Mutating a nanobody against a Rhodobacterales primase C-terminal 2 domain-containing protein

The target was a primase C-terminal 2 domain-containing protein from Rhodobacterales, or possibly one domain of it.

Target sequence: MTLGEVLTAARNSGNGIQDWLAPAEPEIWAALGEAAEAEGLDHATYARLAVADFSNRAPEEDWATMMSRIRDAQDPGQACLLSMITWRMANGDGKCGHSH

Starting nanobody, numbered sequentially rather than by an antibody scheme: QVQLVESGGGLVQAGDSLRLSCAASGRTDNIILMAWFRQAPGKEREFVAAILWSGGYSYYADSVRGRFTISKDNAKNTVNLRMNSLKSEDTAIYYCAALNEDDIELEDGILLEFYWGQGTQVTVSS

Here is the predicted structure of the unmutated complex.
Amino acid sequence: MTLGEVLTAARNSGNGIQDWLAPAEPEIWAALGEAAEAEGLDHATYARLAVADFSNRAPEEDWATMMSRIRDAQDPGQACLLSMITWRMANGDGKCGHSH
Amino acid sequence: QVQLVESGGGLVQAGDSLRLSCAASGRTDNIILMAWFRQAPGKEREFVAAILWSGGYSYYADSVRGRFTISKDNAKNTVNLRMNSLKSEDTAIYYCAALNEDDIELEDGILLEFYWGQGTQVTVSS
């Protein structure tokens, strides 16, 4: 297998957030859709914003909680992404900021 | 893919200090954060500390807050863990980890991937 074939297979093994989140956590998927629509975003764009906002604003305890979950997760990256999304839905009607 | 190599582990006495280093190589452009985890024998791997790669904010587990300091050097793609006032409960294999965003072309998807080092042993004797 060439390097190009290895990289292509790795990319092709990844999925959009709909493929893994909607069947695994349908209630969260529905809530994400509603939150994204309220901001004029699709699901993937909301997820990217959640990653950026968590990275910039989440307090230490939320980082520690998220990091502790990865030790037993089947897909620790998905576990982190889900944590960041749910964090933003709970903490972050982000356009108002944290002091509104 | 990202490759992580830890160094700096060893055997020390309670109260001593150690400095761990971790060098990242490969596709380092998309690192979101780097972190240290540890695993004591017979226990689950646990979070120790993390540092955001772009912003530099640091986060610590309660058990190490005030004793450990995480720092980074973006130019060298390295993260360090300075461990002061070591206790016997700090004995563990310490793993460097990096959280990277891997782009997915289909529907502008997002995939987060953790990359792990091989670990370095820290042993604190009383």

All structures and binding outcomes here came from computation, and nothing was measured.

Step 1 made L33I/F114I in the nanobody, and predicted binding was weaker. L33 in CDR1 had rested against target W63 and M67, while F114 in CDR3 had covered target I70, P76 and C80. The variant could not be placed reliably, so there were no new contacts to compare. Both mutations kept the side chains hydrophobic, which suggests that shape or size mattered at one or both sites. The starting design remained the parent sequence, meaning the best so far and the basis for the next mutation.

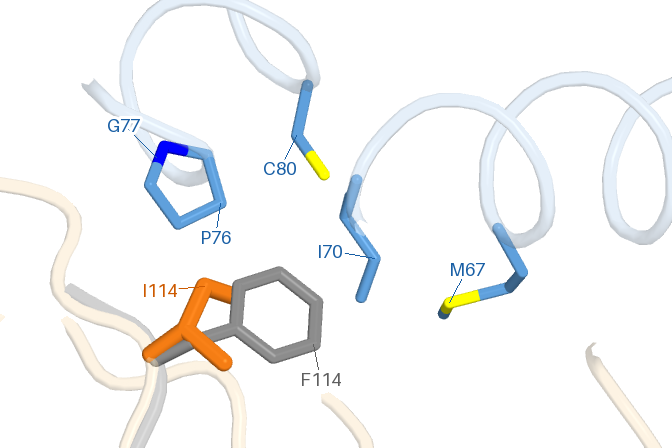
F114I laid onto the parent's pose near target I70, P76 and C80, with the old side chain gray, the new one orange and target residues blue. These views use one predicted model apiece and draw its polar contacts as dashes; some don't hold up in repeat predictions, and the text doesn't count them.

Step 2, Y59L/I110P, left predicted binding about the same. Y59 in CDR2 had lain against target E60 and W63 and hydrogen-bonded to W63. The nanobody shifted, so that L59 met target M67 and S68 instead, and position 110 in CDR3 moved from target R48 to W20. Other contacts were exchanged too, with framework F47 leaving target M67 for R71. The gains and losses apparently balanced, and neither mutation was kept.

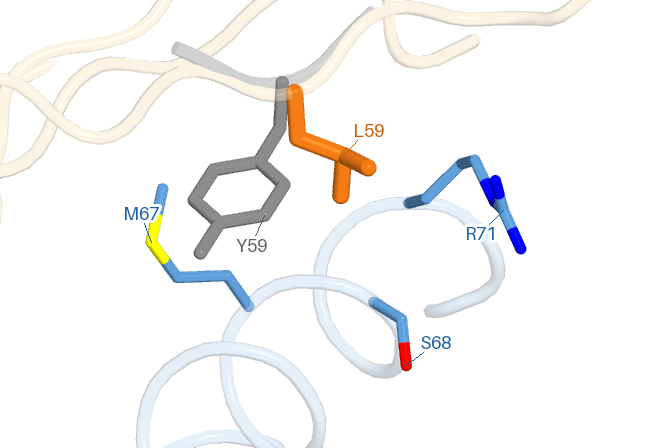
Y59L near target M67, S68 and R71, with the old binder laid onto the new pose.

In step 3, F114H weakened predicted binding and was dropped. No dependable pose emerged for the variant. Histidine keeps a flat ring but is smaller and more polar than phenylalanine, so it probably suited the nonpolar patch of target I70, P76 and C80 less well.

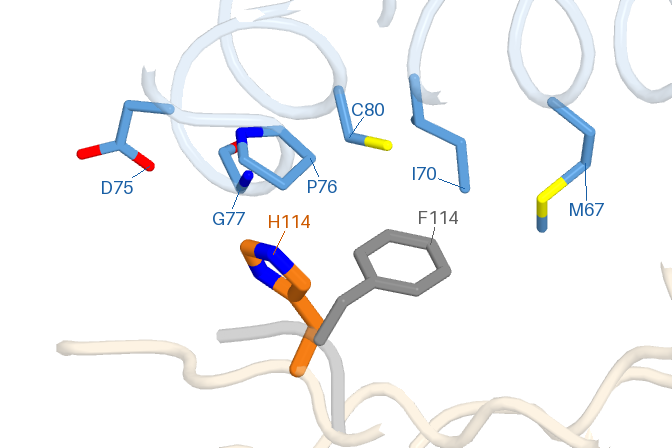
F114H laid onto the parent's pose beside target I70, P76 and C80.

Step 4 made L33F/I104G, and predicted binding was stronger. F33 kept the leucine's contacts with target W63 and M67 and also reached M66, while the overall pose shifted. Position 104 in CDR3 had no consistent contact before or after. An aromatic ring fits well among tryptophan and flexible methionines, so fuller packing is a plausible explanation, but the glycine could also have helped by letting CDR3 bend differently. Both mutations entered the parent sequence.

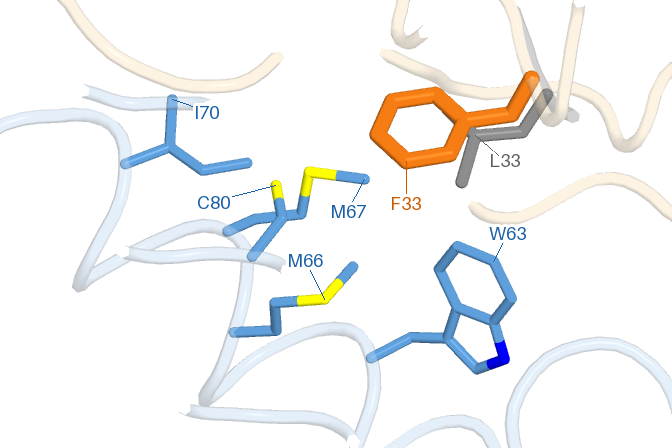
L33F among target W63, M66, M67, I70 and C80.

Step 5 applied I110P alone and gave stronger predicted binding. In the pose adopted after step 4, I110 lay against target A47, R48, V51 and L81, and proline kept all of those partners. The gain appeared nearby, where nanobody D108 settled against target G16 and formed a backbone-to-backbone hydrogen bond with target I17. Proline restricts the backbone, so it may have held CDR3 in a shape that allowed this pairing. The same mutation had brought no benefit in step 2, but there it had come with Y59L and in a different pose. This time it was carried forward.

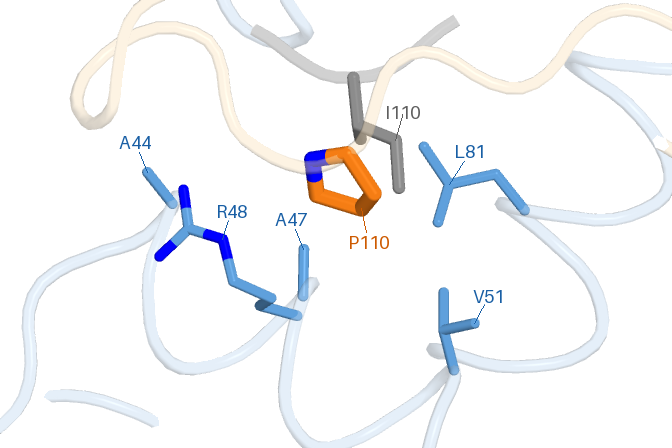
I110P beside target A47, R48, V51 and L81.

With Y57R in step 6, predicted binding became stronger. The CDR2 tyrosine had made no lasting contact, and the arginine only grazed target N56. Elsewhere, nanobody Y60 gained a backbone hydrogen bond to target E60. The arginine's own contact explains little, so the benefit may have come from a small adjustment of the neighbouring backbone. R57 joined the parent sequence.

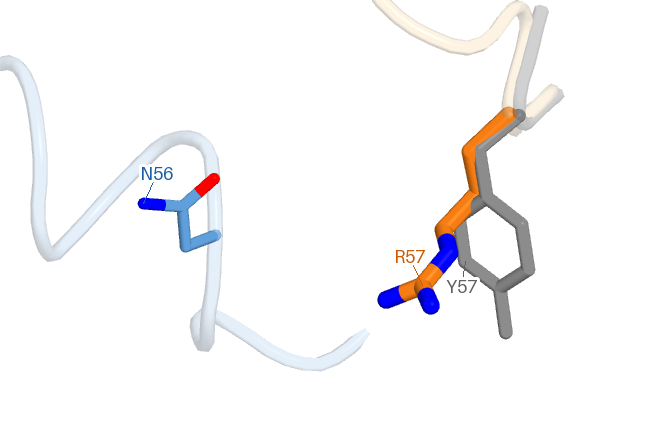
Y57R next to target N56.

Step 7 combined E101D/P110F, and predicted binding was much weaker. In CDR3, E101 had made no regular contact, whereas D101 formed a salt bridge with target R48. F110 touched the same target residues as the proline, but nanobody D108 lost its contact with target G16 and a hydrogen bond to Q18. The bulky ring may have displaced the loop, although the two mutations were not tested separately. The new salt bridge was not enough, and the pair was discarded.

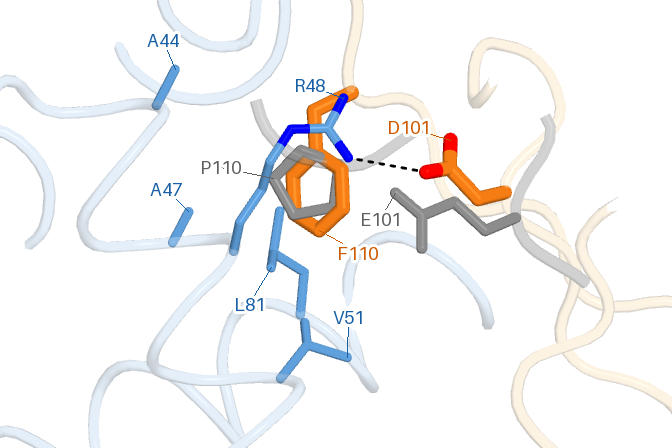
P110F and E101D with target A47, R48, V51 and L81.

Y59H, in step 8, made little difference to predicted binding. Like the tyrosine, the histidine lay against target E60 and W63, and it also hydrogen-bonded to both. Nanobody D108 meanwhile lost its bond to target Q18. Interface hydrogen bonds replace bonds to water, which may be why the new ones brought no net gain. The parent sequence kept Y59.

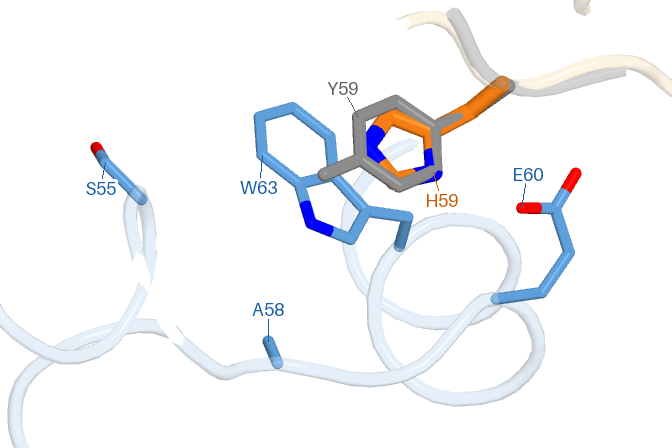
Y59H beside target E60 and W63.

Step 9 tried Y59R/G109E and gave much weaker predicted binding. R59 retained the contacts with target E60 and W63 and added a hydrogen bond to the backbone of A58. In CDR3, G109 had only brushed target A44 and R48, whereas E109 pressed against G16, I17 and A44 and bonded to the I17 backbone. Nanobody D108 lost its hold on target G16, I17 and Q18. The glutamate seems to have taken its neighbour's place, though a cost from R59 cannot be excluded. Neither was kept.

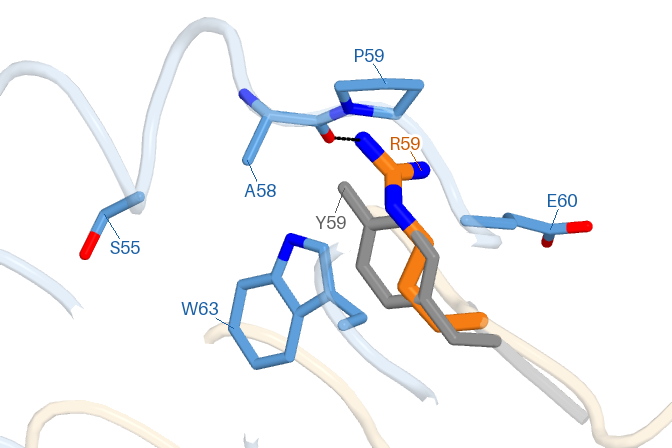
Y59R near target A58, E60 and W63.

After F33Q/Y59E in step 10, predicted binding was far weaker, and the variant, which had no reliable pose, was dropped. Glutamine put a polar amide where F33 had nestled among target W63, M66 and M67. Glutamate put a negative charge where Y59 had touched target E60. Either lost hydrophobic packing or charge repulsion could have been responsible.

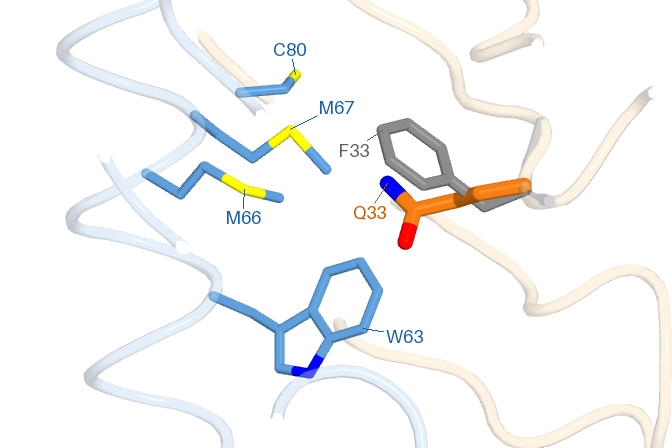
F33Q laid onto the parent's pose among target W63, M66 and M67.

Step 11, P110D, made predicted binding much weaker. The aspartate held none of the proline's contacts with target A47, R48, V51 and L81, despite the positive charge on R48. Nanobody D108 came away from target G16 and I17, and nanobody Y60 lost its bond to target E60. Nanobody L112 picked up target V51 and C80, but that did not compensate. Burying a carboxylate on this mostly nonpolar patch was probably too costly, and P110 stayed.

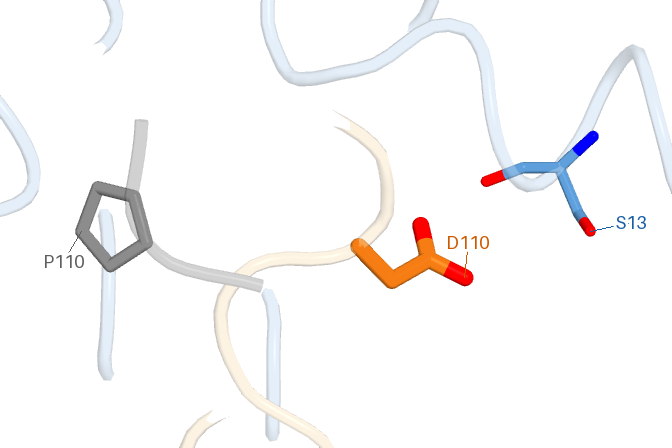
P110D near target S13, with the old binder laid onto the new pose.

Step 12 made L52T, with predicted binding essentially unchanged. The CDR2 leucine had touched target S55 and W63, and the smaller threonine kept only W63. The bond from nanobody D108 to target Q18 also disappeared, as in step 8, so neither it nor the S55 contact seemed essential. The parent sequence retained L52.

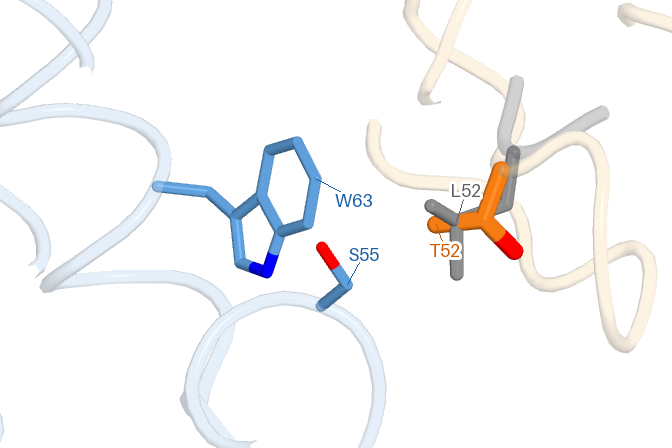
L52T beside target S55 and W63.

In step 13, R57K left predicted binding at about the same level and was not adopted. The lysine lacked the arginine's faint contact with target N56, and framework W116 lost contact with target I70. Either long, positively charged residue seemed acceptable here, which argues against a specific role for the arginine's guanidinium group.

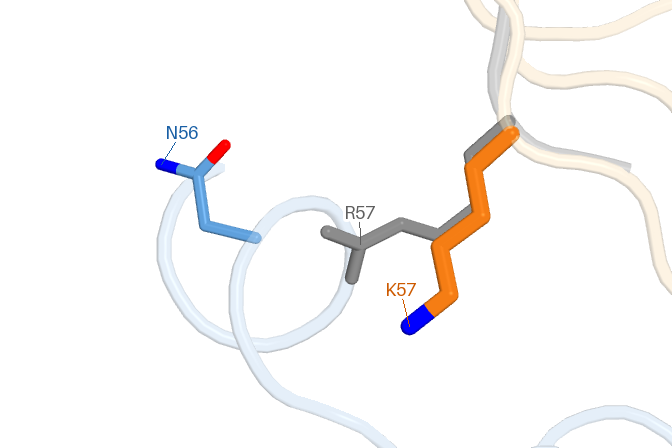
R57K next to target N56.

Step 14 introduced L106I/G109P in CDR3, and predicted binding was far weaker. Position 106 stayed at the fringe, brushing target A44 and R48 as leucine and only R48 as isoleucine. P109 made new contacts with target W20 and A44, but nanobody D108 gave up target G16, I17 and Q18 for a backbone hydrogen bond to R48. As in step 9, replacing G109 coincided with dislodging D108. The loop may need glycine's small size or backbone freedom there, though both steps included a second mutation. The parent sequence was unchanged.

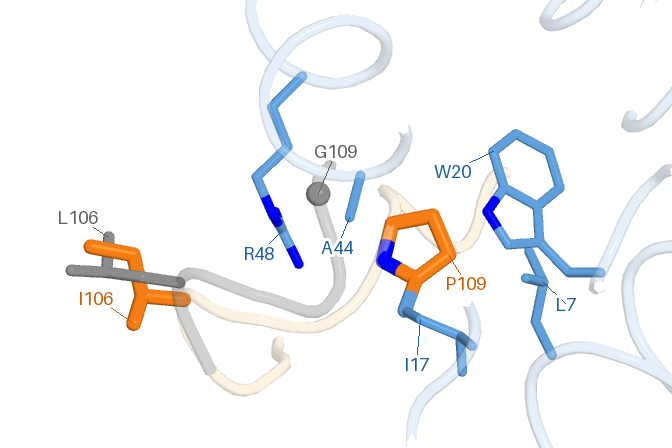
G109P and L106I near target I17, W20, A44 and R48.

With L106M in step 15, predicted binding stayed about level. Where the leucine had been only marginally in contact, the methionine lay against target R48 and made a backbone hydrogen bond to it. Nanobody F114, however, lost contact with target C80. A gain at the edge may have been offset by that loss, and the mutation was not kept.

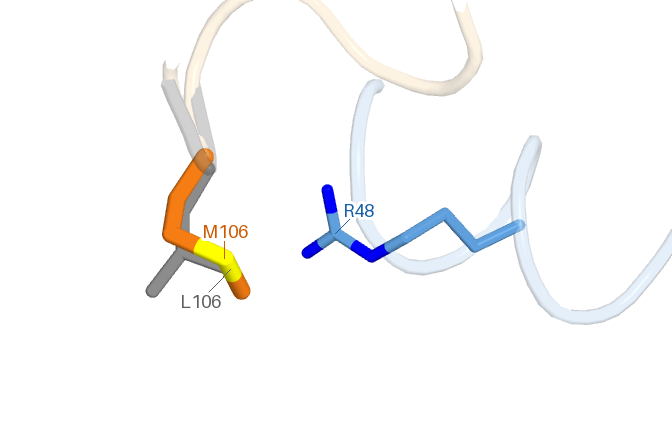
L106M beside target R48.

Step 16, F33A/E107S, produced much weaker predicted binding and was discarded. A33 still touched target W63 but no longer reached M66 or M67. Position 107 in CDR3 only skimmed target Q18 and A44 with either residue. Nanobody L112 gained target C80 and M84, and nanobody F114 gained M67, without rescuing the design. Removing the ring at 33 is the likelier cause, although it was not tested alone.

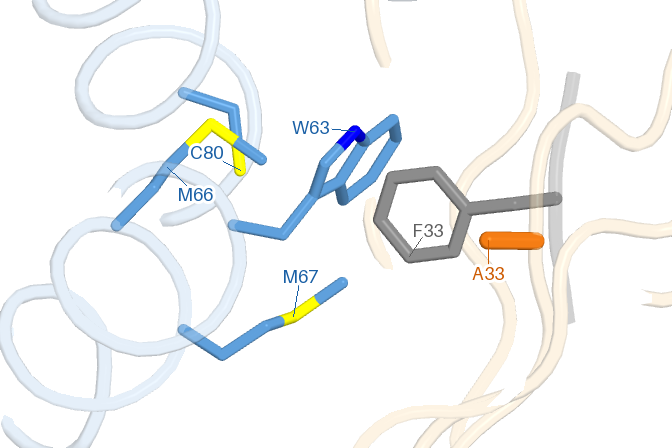
F33A among target W63, M66, M67 and C80.

Step 17 paired F33A/P110I, and predicted binding was far weaker, with no trustworthy pose from which to read contacts. The pair removed the ring that had covered target W63, M66 and M67 and also undid the proline that had helped in step 5. Both losses probably contributed, and the parent sequence stood.

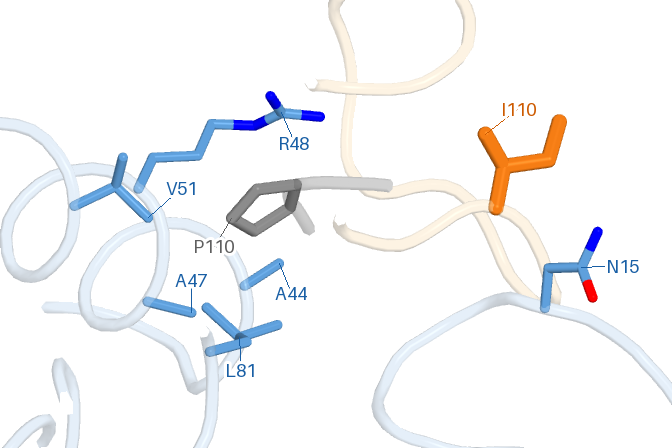
P110I laid onto the parent's pose near target A47, R48, V51 and L81.

In step 18, D108G gave weaker predicted binding. Glycine preserved the backbone hydrogen bond to target I17 but lost the contact with G16 and the bond to Q18, and nanobody F114 slipped off target C80. The mutation also removed a negative charge close to target D19, yet any relief was evidently outweighed. The aspartate may have helped both by touching the target loop and by keeping CDR3 less flexible, and it was retained.

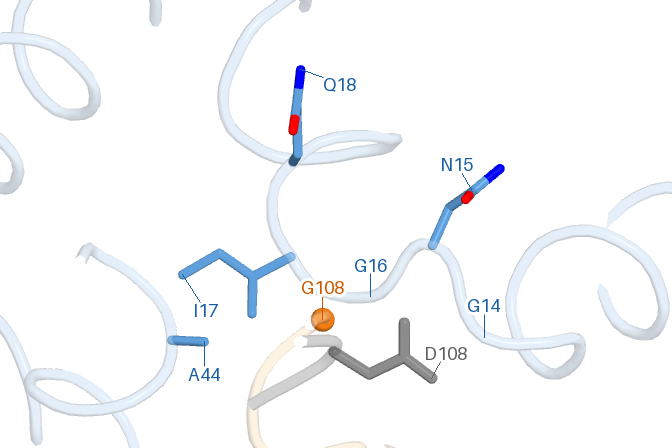
D108G beside target G16, I17 and Q18.

Step 19 made Y59L/P110L, and predicted binding was much weaker. L59 still touched target E60 and W63, and L110 kept target A47, R48 and L81 but not V51. Nanobody D108 lost target G16 and I17, and nanobody Y60 lost its bond to target E60. New contacts from nanobody R57 to the target A58 backbone and from nanobody L112 to target C80 did not make up the difference. The result fitted a loop-shaping role for P110, although L59 may have shared the blame. Neither mutation was kept.

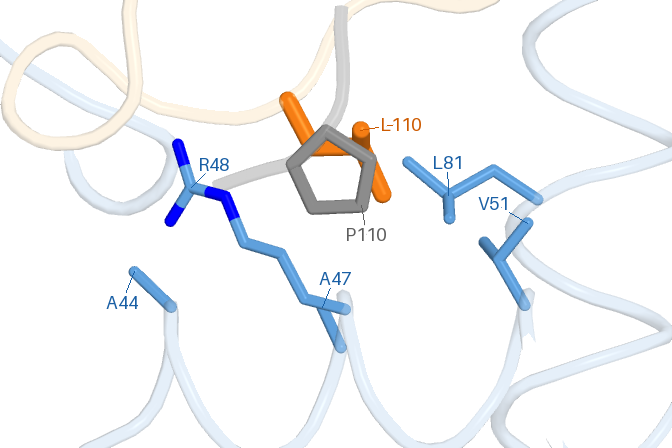
P110L beside target A47, R48, V51 and L81.

The best design was the parent sequence established in step 6, carrying L33F/Y57R/I104G/I110P. Its predicted binding was much stronger than that of the starting nanobody, and its interface was modelled with confidence.

Final sequence: QVQLVESGGGLVQAGDSLRLSCAASGRTDNIIFMAWFRQAPGKEREFVAAILWSGGRSYYADSVRGRFTISKDNAKNTVNLRMNSLKSEDTAIYYCAALNEDDGELEDGPLLEFYWGQGTQVTVSS

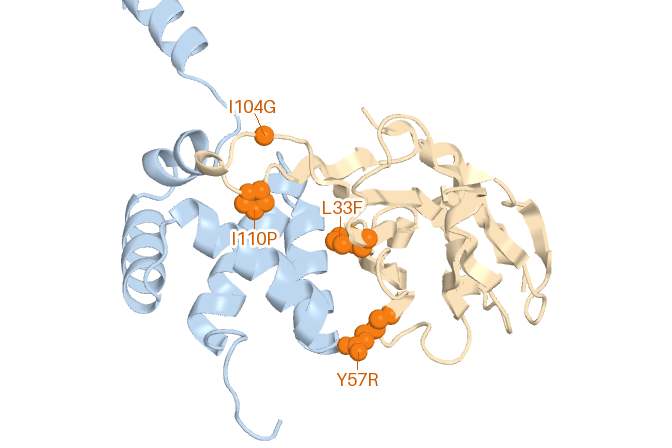
The whole final complex, with the target pale blue, the nanobody pale orange and the side chains that differ from the start as orange spheres.

Overall, the predictions favored a binder that covered the target's hydrophobic helical surface with large nonpolar rings. Nanobody F33 sat on target W63, M66 and M67, and nanobody F114 on target I70, P76 and C80, supported by framework F37, F47 and W116. They also favored proline at 110 against target A47, R48, V51 and L81, preceded by glycine at 109 and aspartate at 108, an arrangement that let the CDR3 backbone pair with target I17. G104 belonged to the best design, but its own contribution was never isolated. CDR2 was more forgiving, accepting arginine or lysine at 57, tyrosine or histidine at 59, and leucine or threonine at 52.

The predictions went against histidine at 114, glycine at 108 and replacing P110, notably with aspartate. Small or polar residues at 33 and replacements for G109 also looked best avoided, although that evidence came from paired mutations. Extra hydrogen bonds or a new salt bridge did not strengthen predicted binding when they came with the loss of D108's contacts on the target loop.